# Nanobody replacements at the surface of a TfoX domain protein

The target was a TfoX N-terminal domain-containing protein from Microbacteriaceae.

Target sequence: MTDSPSVAFDLLTTQLLDDPDLDVSVTVTGLHVRGRLFAYLDDDALVVDLPRSRAADLVERGVAAPVVAGRAEPKGSWVSIADAEDWPELASEAHQFVGEPAVGMDS

Starting nanobody, numbered sequentially along the chain: QLQLVESGGGLVQAGGSMRLSCAASGSSFILLMGWHRQAPGKQRELVAAIAIDDTAYDDSVKGRFTISRDNTKNTVYLQMNSLKVEDTAVYYCARGQLGSDDWDYWGQGTQVTVSS

This is the structural model for those sequences.
């Protein structure tokens, strides 16, 4: 049995902060990398910005739910993850995706 | 058992300054702290919040109030300058959850009274 959603999110945040090379910022709106929001907690679920094809696959498989309007313009697509066991992997994927310097991204 | 203890309230003349403190004990991990206030006959409202990397303020206090934290003392401060009579309220320190409007631990509050 895992911790409550808020405790699980706090633990996730601490793990990300343990590595300063990840360049994670913690603001009143959520977790940022290079000034861009990549993750936050809403309604007991983790919301993450993932590549569009990855997000679509997770929704198709029932792992995630789509999020129509997130707290910021996403790089890919926002999806909501209710199962905290999935949060470390998916937050890491979102961090890498949003933080990568590759072109093709628009504000 | 997280405990939040406010101090620093009292009586001050309009135009004056006051610093509130909120000491947290029983937990070393607090991502989001905030100051709220409740004036007579009004609903409790967020005044200022501080996360690890930024702050936010209600428009009515911007430029006059400053929230800060000292992680070595696990303490959050609210510096209140240019105080007005309408700032009179009970001020509460609270801990929040990131990305949520929910605040799950509260201090007992400290009265701030601004006299004309």
């Amino acid at each position: 049995m895992t911790d409550s959603p808020s405790v699980a999110f706090d633990l996730l945040t601490t793990q990300l902060l343990d590595d300063p090379d990840l360049d994670v910022s913690v603001t009143v709106t959520g977790l940022h990398v290079r000034g861009r929001l990549f993750a936050y907690l809403d309604d007991d679920a983790l919301v993450v910005d993932l590549p569009r094809s990855r997000a679509a696959d997770l929704v198709e498989r029932g792992v995630a739910a789509p999020v129509v309007a997130g707290r910021a313009e996403p790089k890919g697509s926002w999806v909501s993850i209710a199962d905290a066991e999935d949060w470390p992997e998916l937050a890491s994927e979102a961090h890498q995706f949003v933080g990568e310097p590759a072109v093709g991204m628009d504000s | 058992q997280l405990q939040l203890v406010e101090s620093g309230g009292g009586l001050v003349q309009a135009g004056g300054s006051m610093r509130l403190s909120c000491a947290a004990s029983g937990s070393s991990f607090i991502l989001l702290m905030g100051w709220h206030r409740q004036a007579p006959g009004k609903q409790r409202e967020l005044v200022a919040a501080i996360a690890i990397d930024d702050t936010a303020y209600d428009d009515s206090v911007k430029g006059r109030f400053t929230i800060s934290r000292d992680n070595t003392k696990n303490t959050v401060y609210l510096q209140m300058n240019s105080l007005k009579v309408e700032d009179t309220a009970v001020y509460y320190c609270a801990r929040g959850q990131l990305g949520s409007d929910d605040w799950d631990y509260w201090g007992q509050g400290t009265q701030v009274t601004v006299s004309s």

Structures and outcomes alike were computed, so each verdict came from a prediction rather than an experiment.

## The binder's CDR2 beside target Val28

The starting nanobody was the first template, the best design so far against which a variant was compared. The replacement A49W put tryptophan in place of Ala49, a CDR2 residue that only grazed target Val28. Predicted binding was reduced, and Ala49 stayed. No reliable bound arrangement emerged, but the indole ring was probably too large for a space that had held a methyl group.

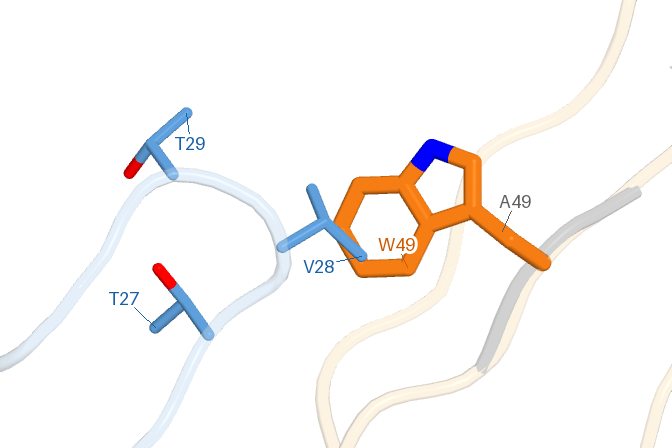
A49W overlaid on the template's pose near target Thr27, Val28 and Thr29, with the old side chain gray, the new one orange and target residues blue. Only one of the repeated predictions is pictured each time, with dashes for its possible hydrogen bonds; only those that persist from model to model count as bonds in the text.

## CDR3 and its surroundings

L98R+D104E changed two CDR3 residues. Leu98 had rested against target Phe9 and Val26, while Asp104 had no lasting contact. The pair was predicted to improve binding and became the template.

The backbone of Arg98 hydrogen-bonded to target Arg71, a bond that binder Gly99 gave up. Glu104 formed a hydrogen bond with target Ser6, perhaps because glutamate reaches one carbon farther than aspartate. Neither replacement could be credited separately.

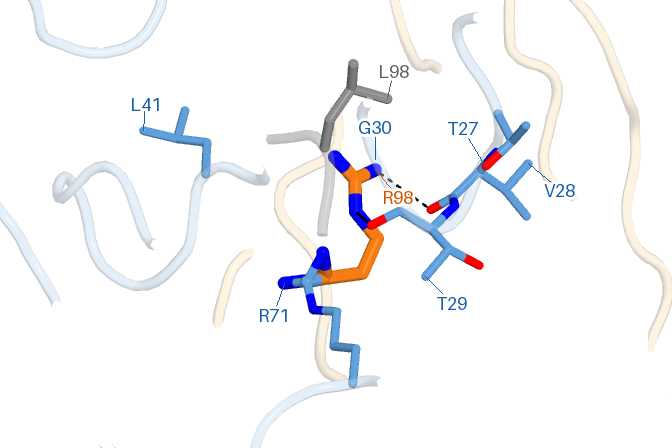
L98R, with the earlier binder overlaid on the new pose, near target Val28, Leu41 and Arg71.

D101S removed a negative charge from CDR3, where Asp101 had no persistent partner on the target. Predicted binding was essentially unchanged, and the template kept aspartate. Serine found no partner either, which suggested that this side chain mattered little in this pose.

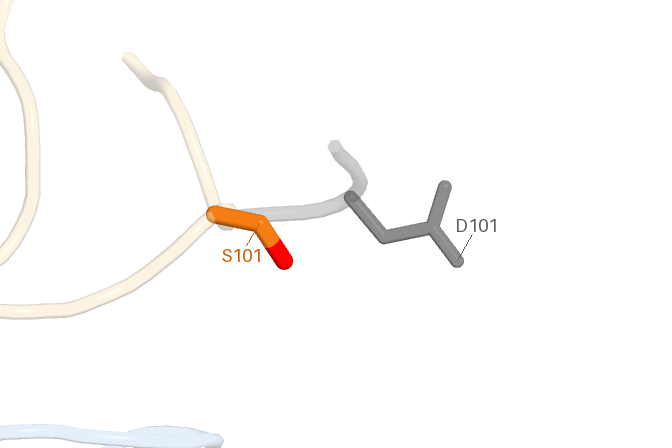
D101S, with the earlier binder overlaid on the new pose and no target residue near enough to draw.

## CDR2 along the target strand

D53K reversed a charge in CDR2. Asp53 lay against target Ser25 and Val26, bonding backbone to backbone with Val26 and making a further hydrogen bond to that residue's main chain. The replacement was predicted to weaken binding severely and was discarded. The variant could not be placed with confidence. A carboxylate can accept a hydrogen bond from a backbone NH and lysine's amino group cannot, which may explain the loss.

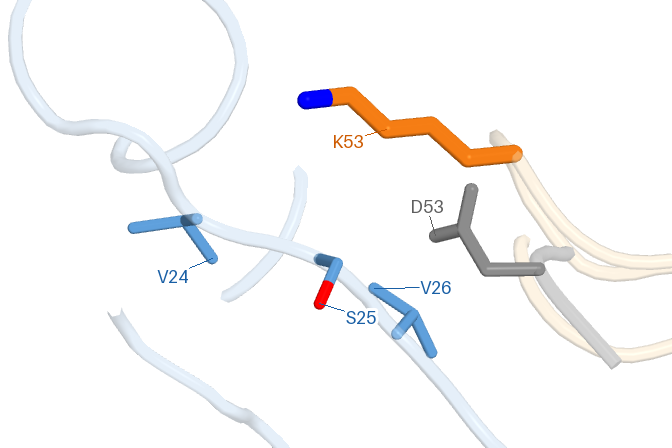
D53K beside target Val24, Ser25 and Val26.

D53E lengthened the same residue beside target Ser25 and Val26 while preserving its charge. Predicted binding was again greatly reduced, and Asp53 remained. With no dependable complex to inspect, the inference was that negative charge alone did not suffice. Bonding to a backbone demands precise geometry, and the longer side chain may have overshot.

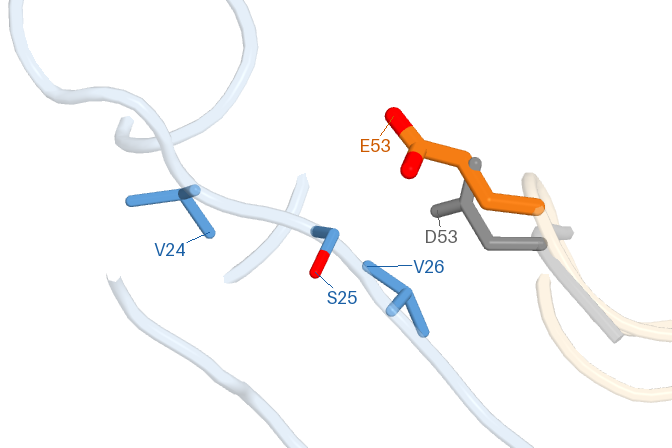
D53E beside target Val24, Ser25 and Val26.

The neighboring Asp54 touched target Thr27 and Val28 and hydrogen-bonded to the Val28 backbone. D54I, which made it branched and nonpolar, was predicted to impair binding badly and was dropped. No convincing pose was found. Isoleucine might seem a natural neighbor for valine, but its side chain cannot form hydrogen bonds, a likely cost here.

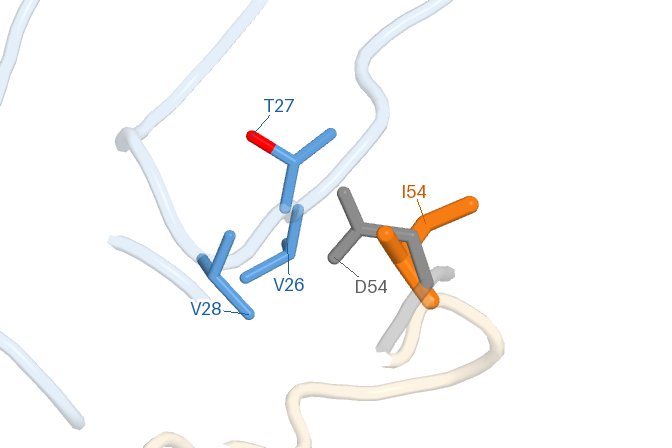
D54I overlaid on the template's pose near target Val26, Thr27 and Val28.

## The target's acidic loop and helix

Q97K placed a positive charge in CDR3, where Gln97 contacted target Leu41 and hydrogen-bonded to target Asp44. Lysine was predicted to diminish binding, so glutamine stayed. Lys97 did form a salt bridge with Asp44, but it no longer leaned on Leu41. Charged groups must shed water to pair, and the bridge may not have repaid both that cost and the lost packing.

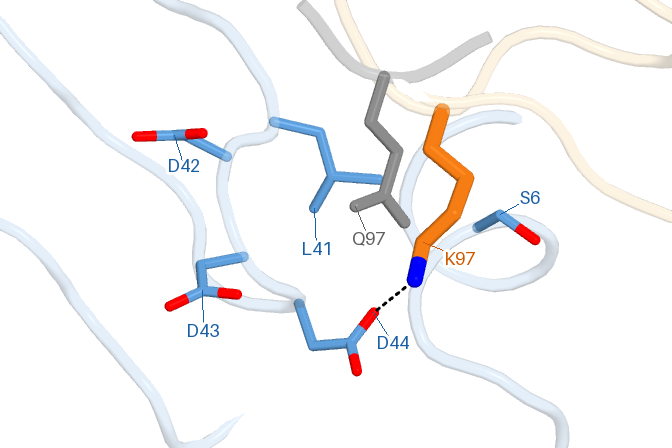
Q97K near target Ser6, Leu41, Asp42, Asp43 and Asp44.

In CDR1, L32R exchanged a leucine that sat against target Val28 for arginine. Predicted binding was improved, and this variant became the template.

Arg32 reached the target helix, lying against Phe9 and forming a salt bridge with Asp10. CDR2 also gained contacts: Ala49 with target Val28, Ala51 with target Val26, and a backbone hydrogen bond between Ile52 and Val26. The benefit could have come from arginine's reach and charge, from the closer seating of CDR2, or from both.

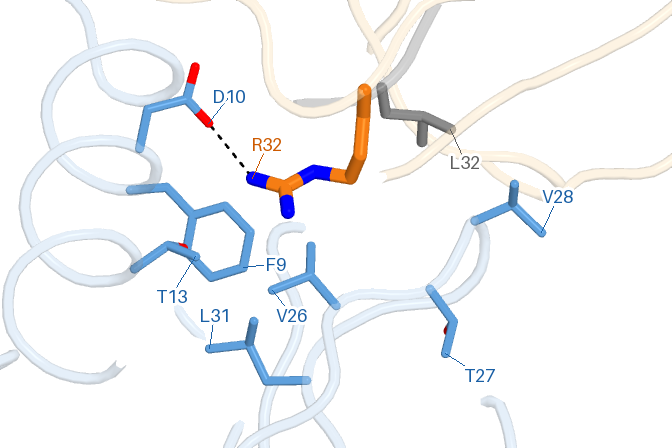
L32R among target Phe9, Asp10, Thr13, Val26 and Val28.

E104G deleted the CDR3 side chain that hydrogen-bonded to target Ser6. This left predicted binding about the same, and Glu104 was retained. Glycine made no stable contact, and the hydrogen bonds from binder Gln97 and Arg98 to the backbones of target Leu41 and Val28, respectively, also disappeared. The contacts did not explain why these losses cost so little.

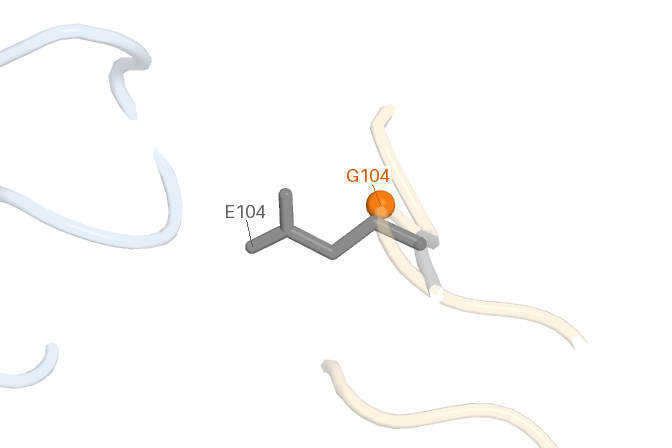
E104G, with the earlier binder overlaid on the new pose and no target residue close enough to show.

## Target residues 26 to 28 and the acidic loop

D54N turned the CDR2 carboxylate beside target Thr27 and Val28, where Asp54 bonded to the Val28 backbone, into an amide. Predicted binding was sharply reduced, and the template stood. The complex could not be modelled reliably. Because asparagine is nearly the same size as aspartate, the position probably needed the carboxylate itself, a charged and stronger hydrogen-bond acceptor.

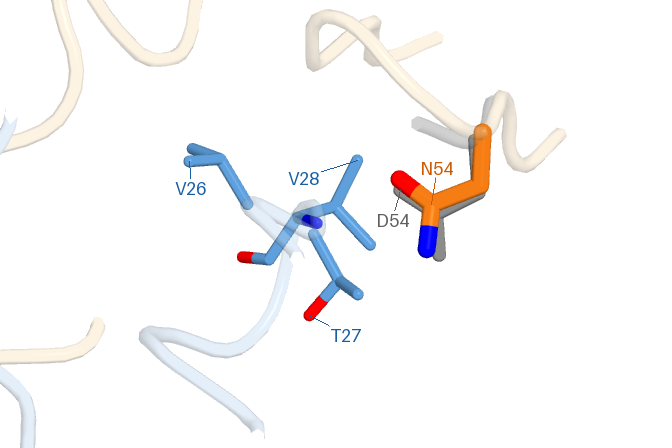
D54N overlaid on the template's pose near target Val26, Thr27 and Val28.

I52T+D102N altered two loops. In CDR2, Ile52 pressed against target Val26 and paired with its backbone. In CDR3, Asp102 hydrogen-bonded to the backbone of target Asp43, close to the like charges of target Asp42, Asp43 and Asp44. Together the replacements were predicted to weaken binding greatly, and neither was kept.

No trustworthy pose resulted. Losing nonpolar surface at position 52 may have outweighed any relief of repulsion at 102, but the two effects were not separated.

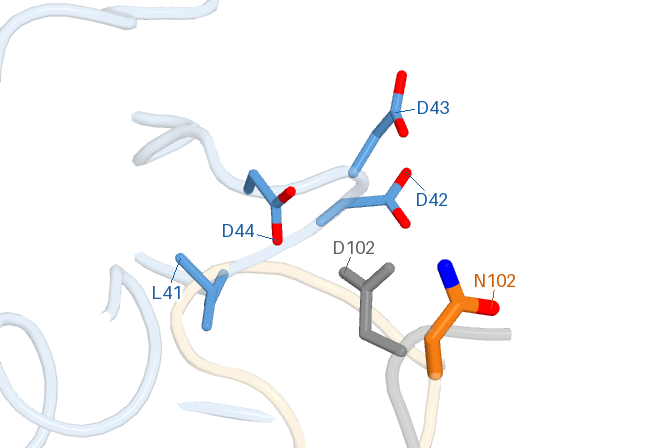
D102N overlaid on the template's pose near target Leu41, Asp42, Asp43 and Asp44.

A51F added a ring to Ala51, the CDR2 residue nestled against target Val26, Thr27 and Val28. It was predicted to diminish binding drastically, and alanine stayed. The binder's placement became uncertain, plausibly because the ring held CDR2 too far from the strand for the backbones to pair.

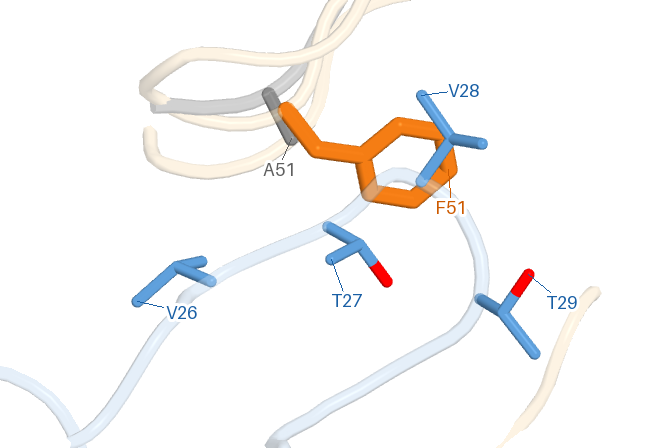
A51F overlaid on the template's pose near target Val26, Thr27, Val28 and Thr29.

## Binder position 98 and the patch around target Phe9

R98P introduced proline into CDR3, where Arg98 now touched target Val28 and shared a backbone hydrogen bond with it. The replacement was predicted to boost binding greatly and was carried into the template.

The binder shifted. Pro98 settled against target Phe9, Val26 and Gly30, and its backbone bonded to that of target Leu41. Binder Leu31 moved from target Asp10 to Phe9, while Arg32 left Phe9 and its Asp10 salt bridge to lie against Val28 and bond to its backbone. Proline's compact ring probably suited this nonpolar patch, and its restricted backbone may have held the loop in a favorable shape.

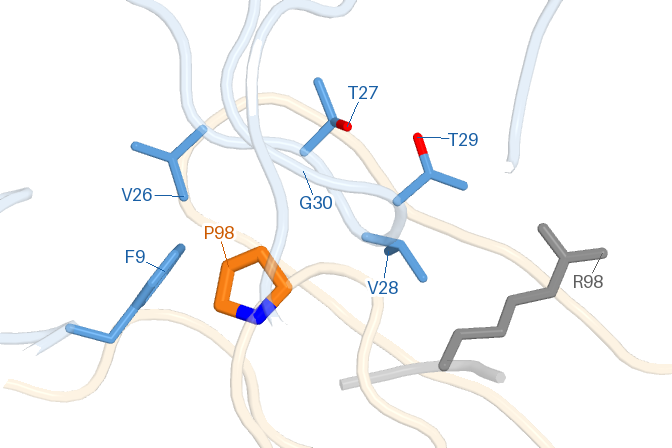
R98P, with the earlier binder overlaid on the new pose, near target Phe9, Val26, Val28 and Gly30.

P98L put the original leucine in place of the proline that contacted target Phe9, Val26, Gly30 and Leu41. Predicted binding was much reduced, so Pro98 remained.

The pose moved again. Leu98 lay against target Val28 and Thr29, with backbone hydrogen bonds to Val28 and Arg71, while binder Leu31 and Arg32 returned to target Asp10 and Phe9, respectively. Being nonpolar was apparently not enough at position 98, which pointed to proline's shape or rigidity.

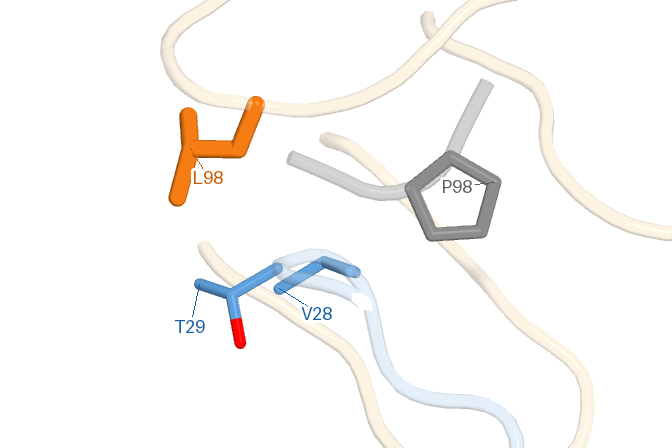
P98L, with the earlier binder overlaid on the new pose, near target Val28 and Thr29.

R32L+P98A replaced both the arginine bonded to target Val28 and the proline on the Phe9 patch. The combination was predicted to impair binding heavily and was set aside.

Leu32 still touched Val28 but made no hydrogen bond. Ala98 kept the contacts with target Phe9, Gly30 and Leu41 but not Val26. Binder Leu31, Ala49 and Arg95 also lost their respective contacts with target Phe9, Val28 and Ser6. Neither replacement could be blamed alone, although keeping the Leu41 backbone bond evidently did not suffice.

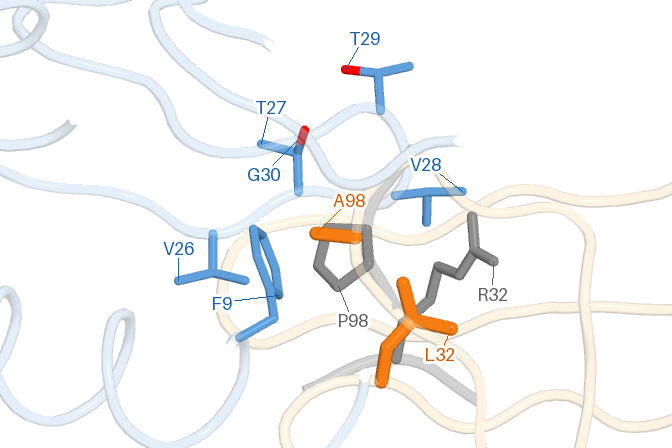
R32L+P98A near target Phe9, Val26, Val28 and Gly30.

## The CDR2 contacts and target Ser6

D54V+E104Q neutralized Asp54, which bonded to the backbone of target Val28, and Glu104, which bonded to target Ser6. Predicted binding was steeply reduced, and both acids stayed. No credible complex was obtained. Valine was the likelier cause, since other replacements at 54 had been costly and removing the Glu104 side chain had not, though those comparisons used earlier templates.

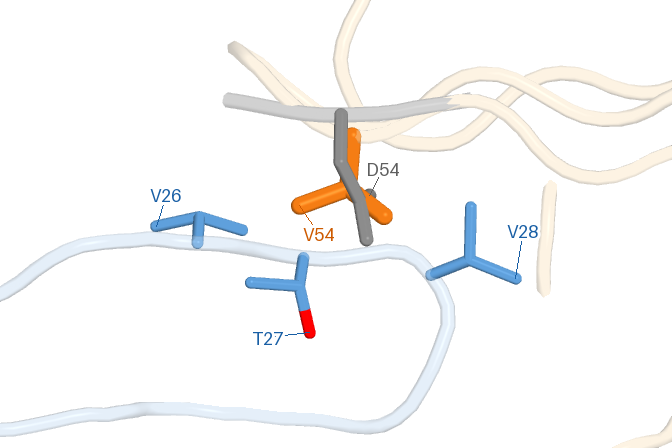
D54V overlaid on the template's pose near target Val26, Thr27 and Val28.

D53K was then applied to the template carrying Arg32 and Pro98, in which Asp53 still touched target Ser25 and bonded to Val26. Once more it was predicted to weaken binding severely and was rejected. The pose was again unresolved, suggesting that gains in the other loops could not substitute for this aspartate.

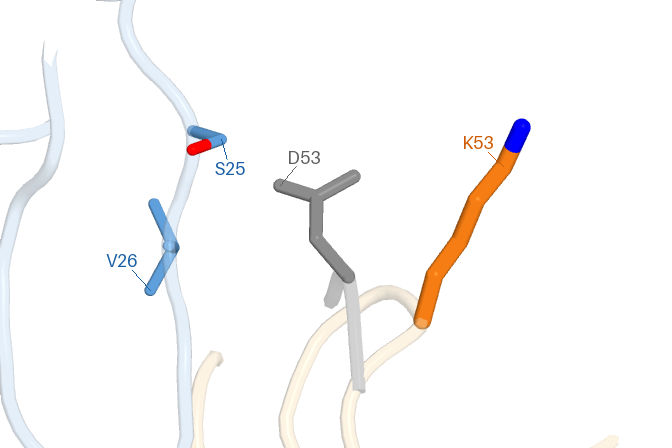
D53K overlaid on the template's pose near target Ser25 and Val26.

A51I put a branched side chain where Ala51 met target Thr27 and Val28. Predicted binding was greatly reduced, and the template kept alanine. As with phenylalanine, no reliable arrangement emerged, consistent with a space too tight for either aromatic or aliphatic bulk.

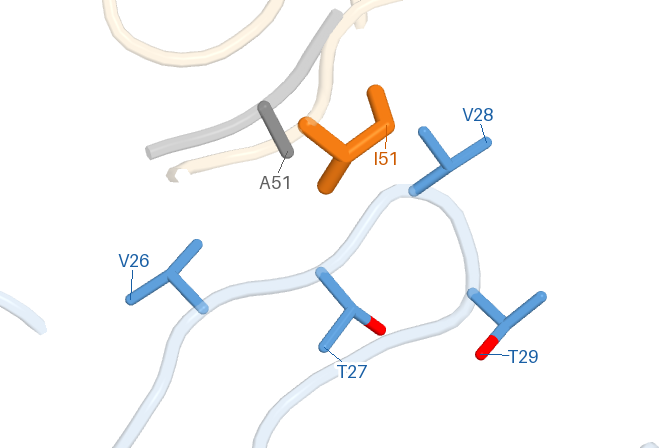
A51I overlaid on the template's pose near target Val26, Thr27, Val28 and Thr29.

## The whole interface

The best design carried L32R+L98P+D104E, and its predicted binding was greatly improved over that of the starting nanobody.

Final sequence: QLQLVESGGGLVQAGGSMRLSCAASGSSFILRMGWHRQAPGKQRELVAAIAIDDTAYDDSVKGRFTISRDNTKNTVYLQMNSLKVEDTAVYYCARGQPGSDDWEYWGQGTQVTVSS

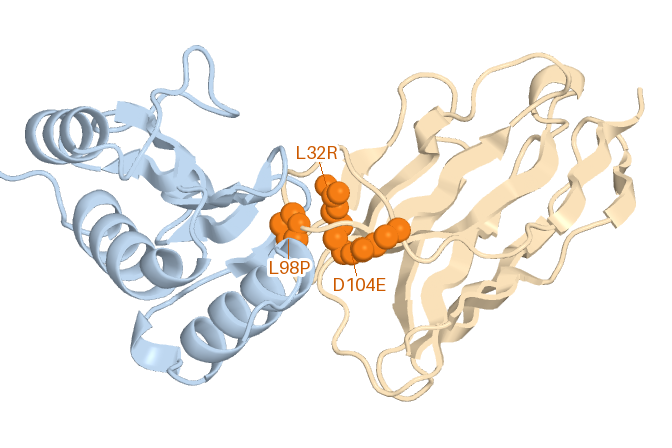
The final complex, with the target pale blue, the binder pale orange and side chains that differ from the start as orange spheres.

The predictions favored a binder whose CDR2 fitted closely along target Ser25 to Val28. That meant aspartate at both 53 and 54 for bonding to the target backbone, and small alanines at 49 and 51. Ile52 also paired with this stretch, though it was never replaced alone.

In the other loops, the predictions favored proline at 98 against target Phe9, Val26 and Gly30, and arginine at 32, which could both pack and donate hydrogen bonds. Glutamine was preferred to lysine at 97, while positions 101 and 104 appeared tolerant where tested.

The changes to avoid, by these predictions, were added bulk at 49 or 51, altered length or charge at 53, loss of the carboxylate at 54, and removal of proline at 98. Close fit and hydrogen bonds to the target backbone seemed better guides than simply adding positive charge against this acidic protein.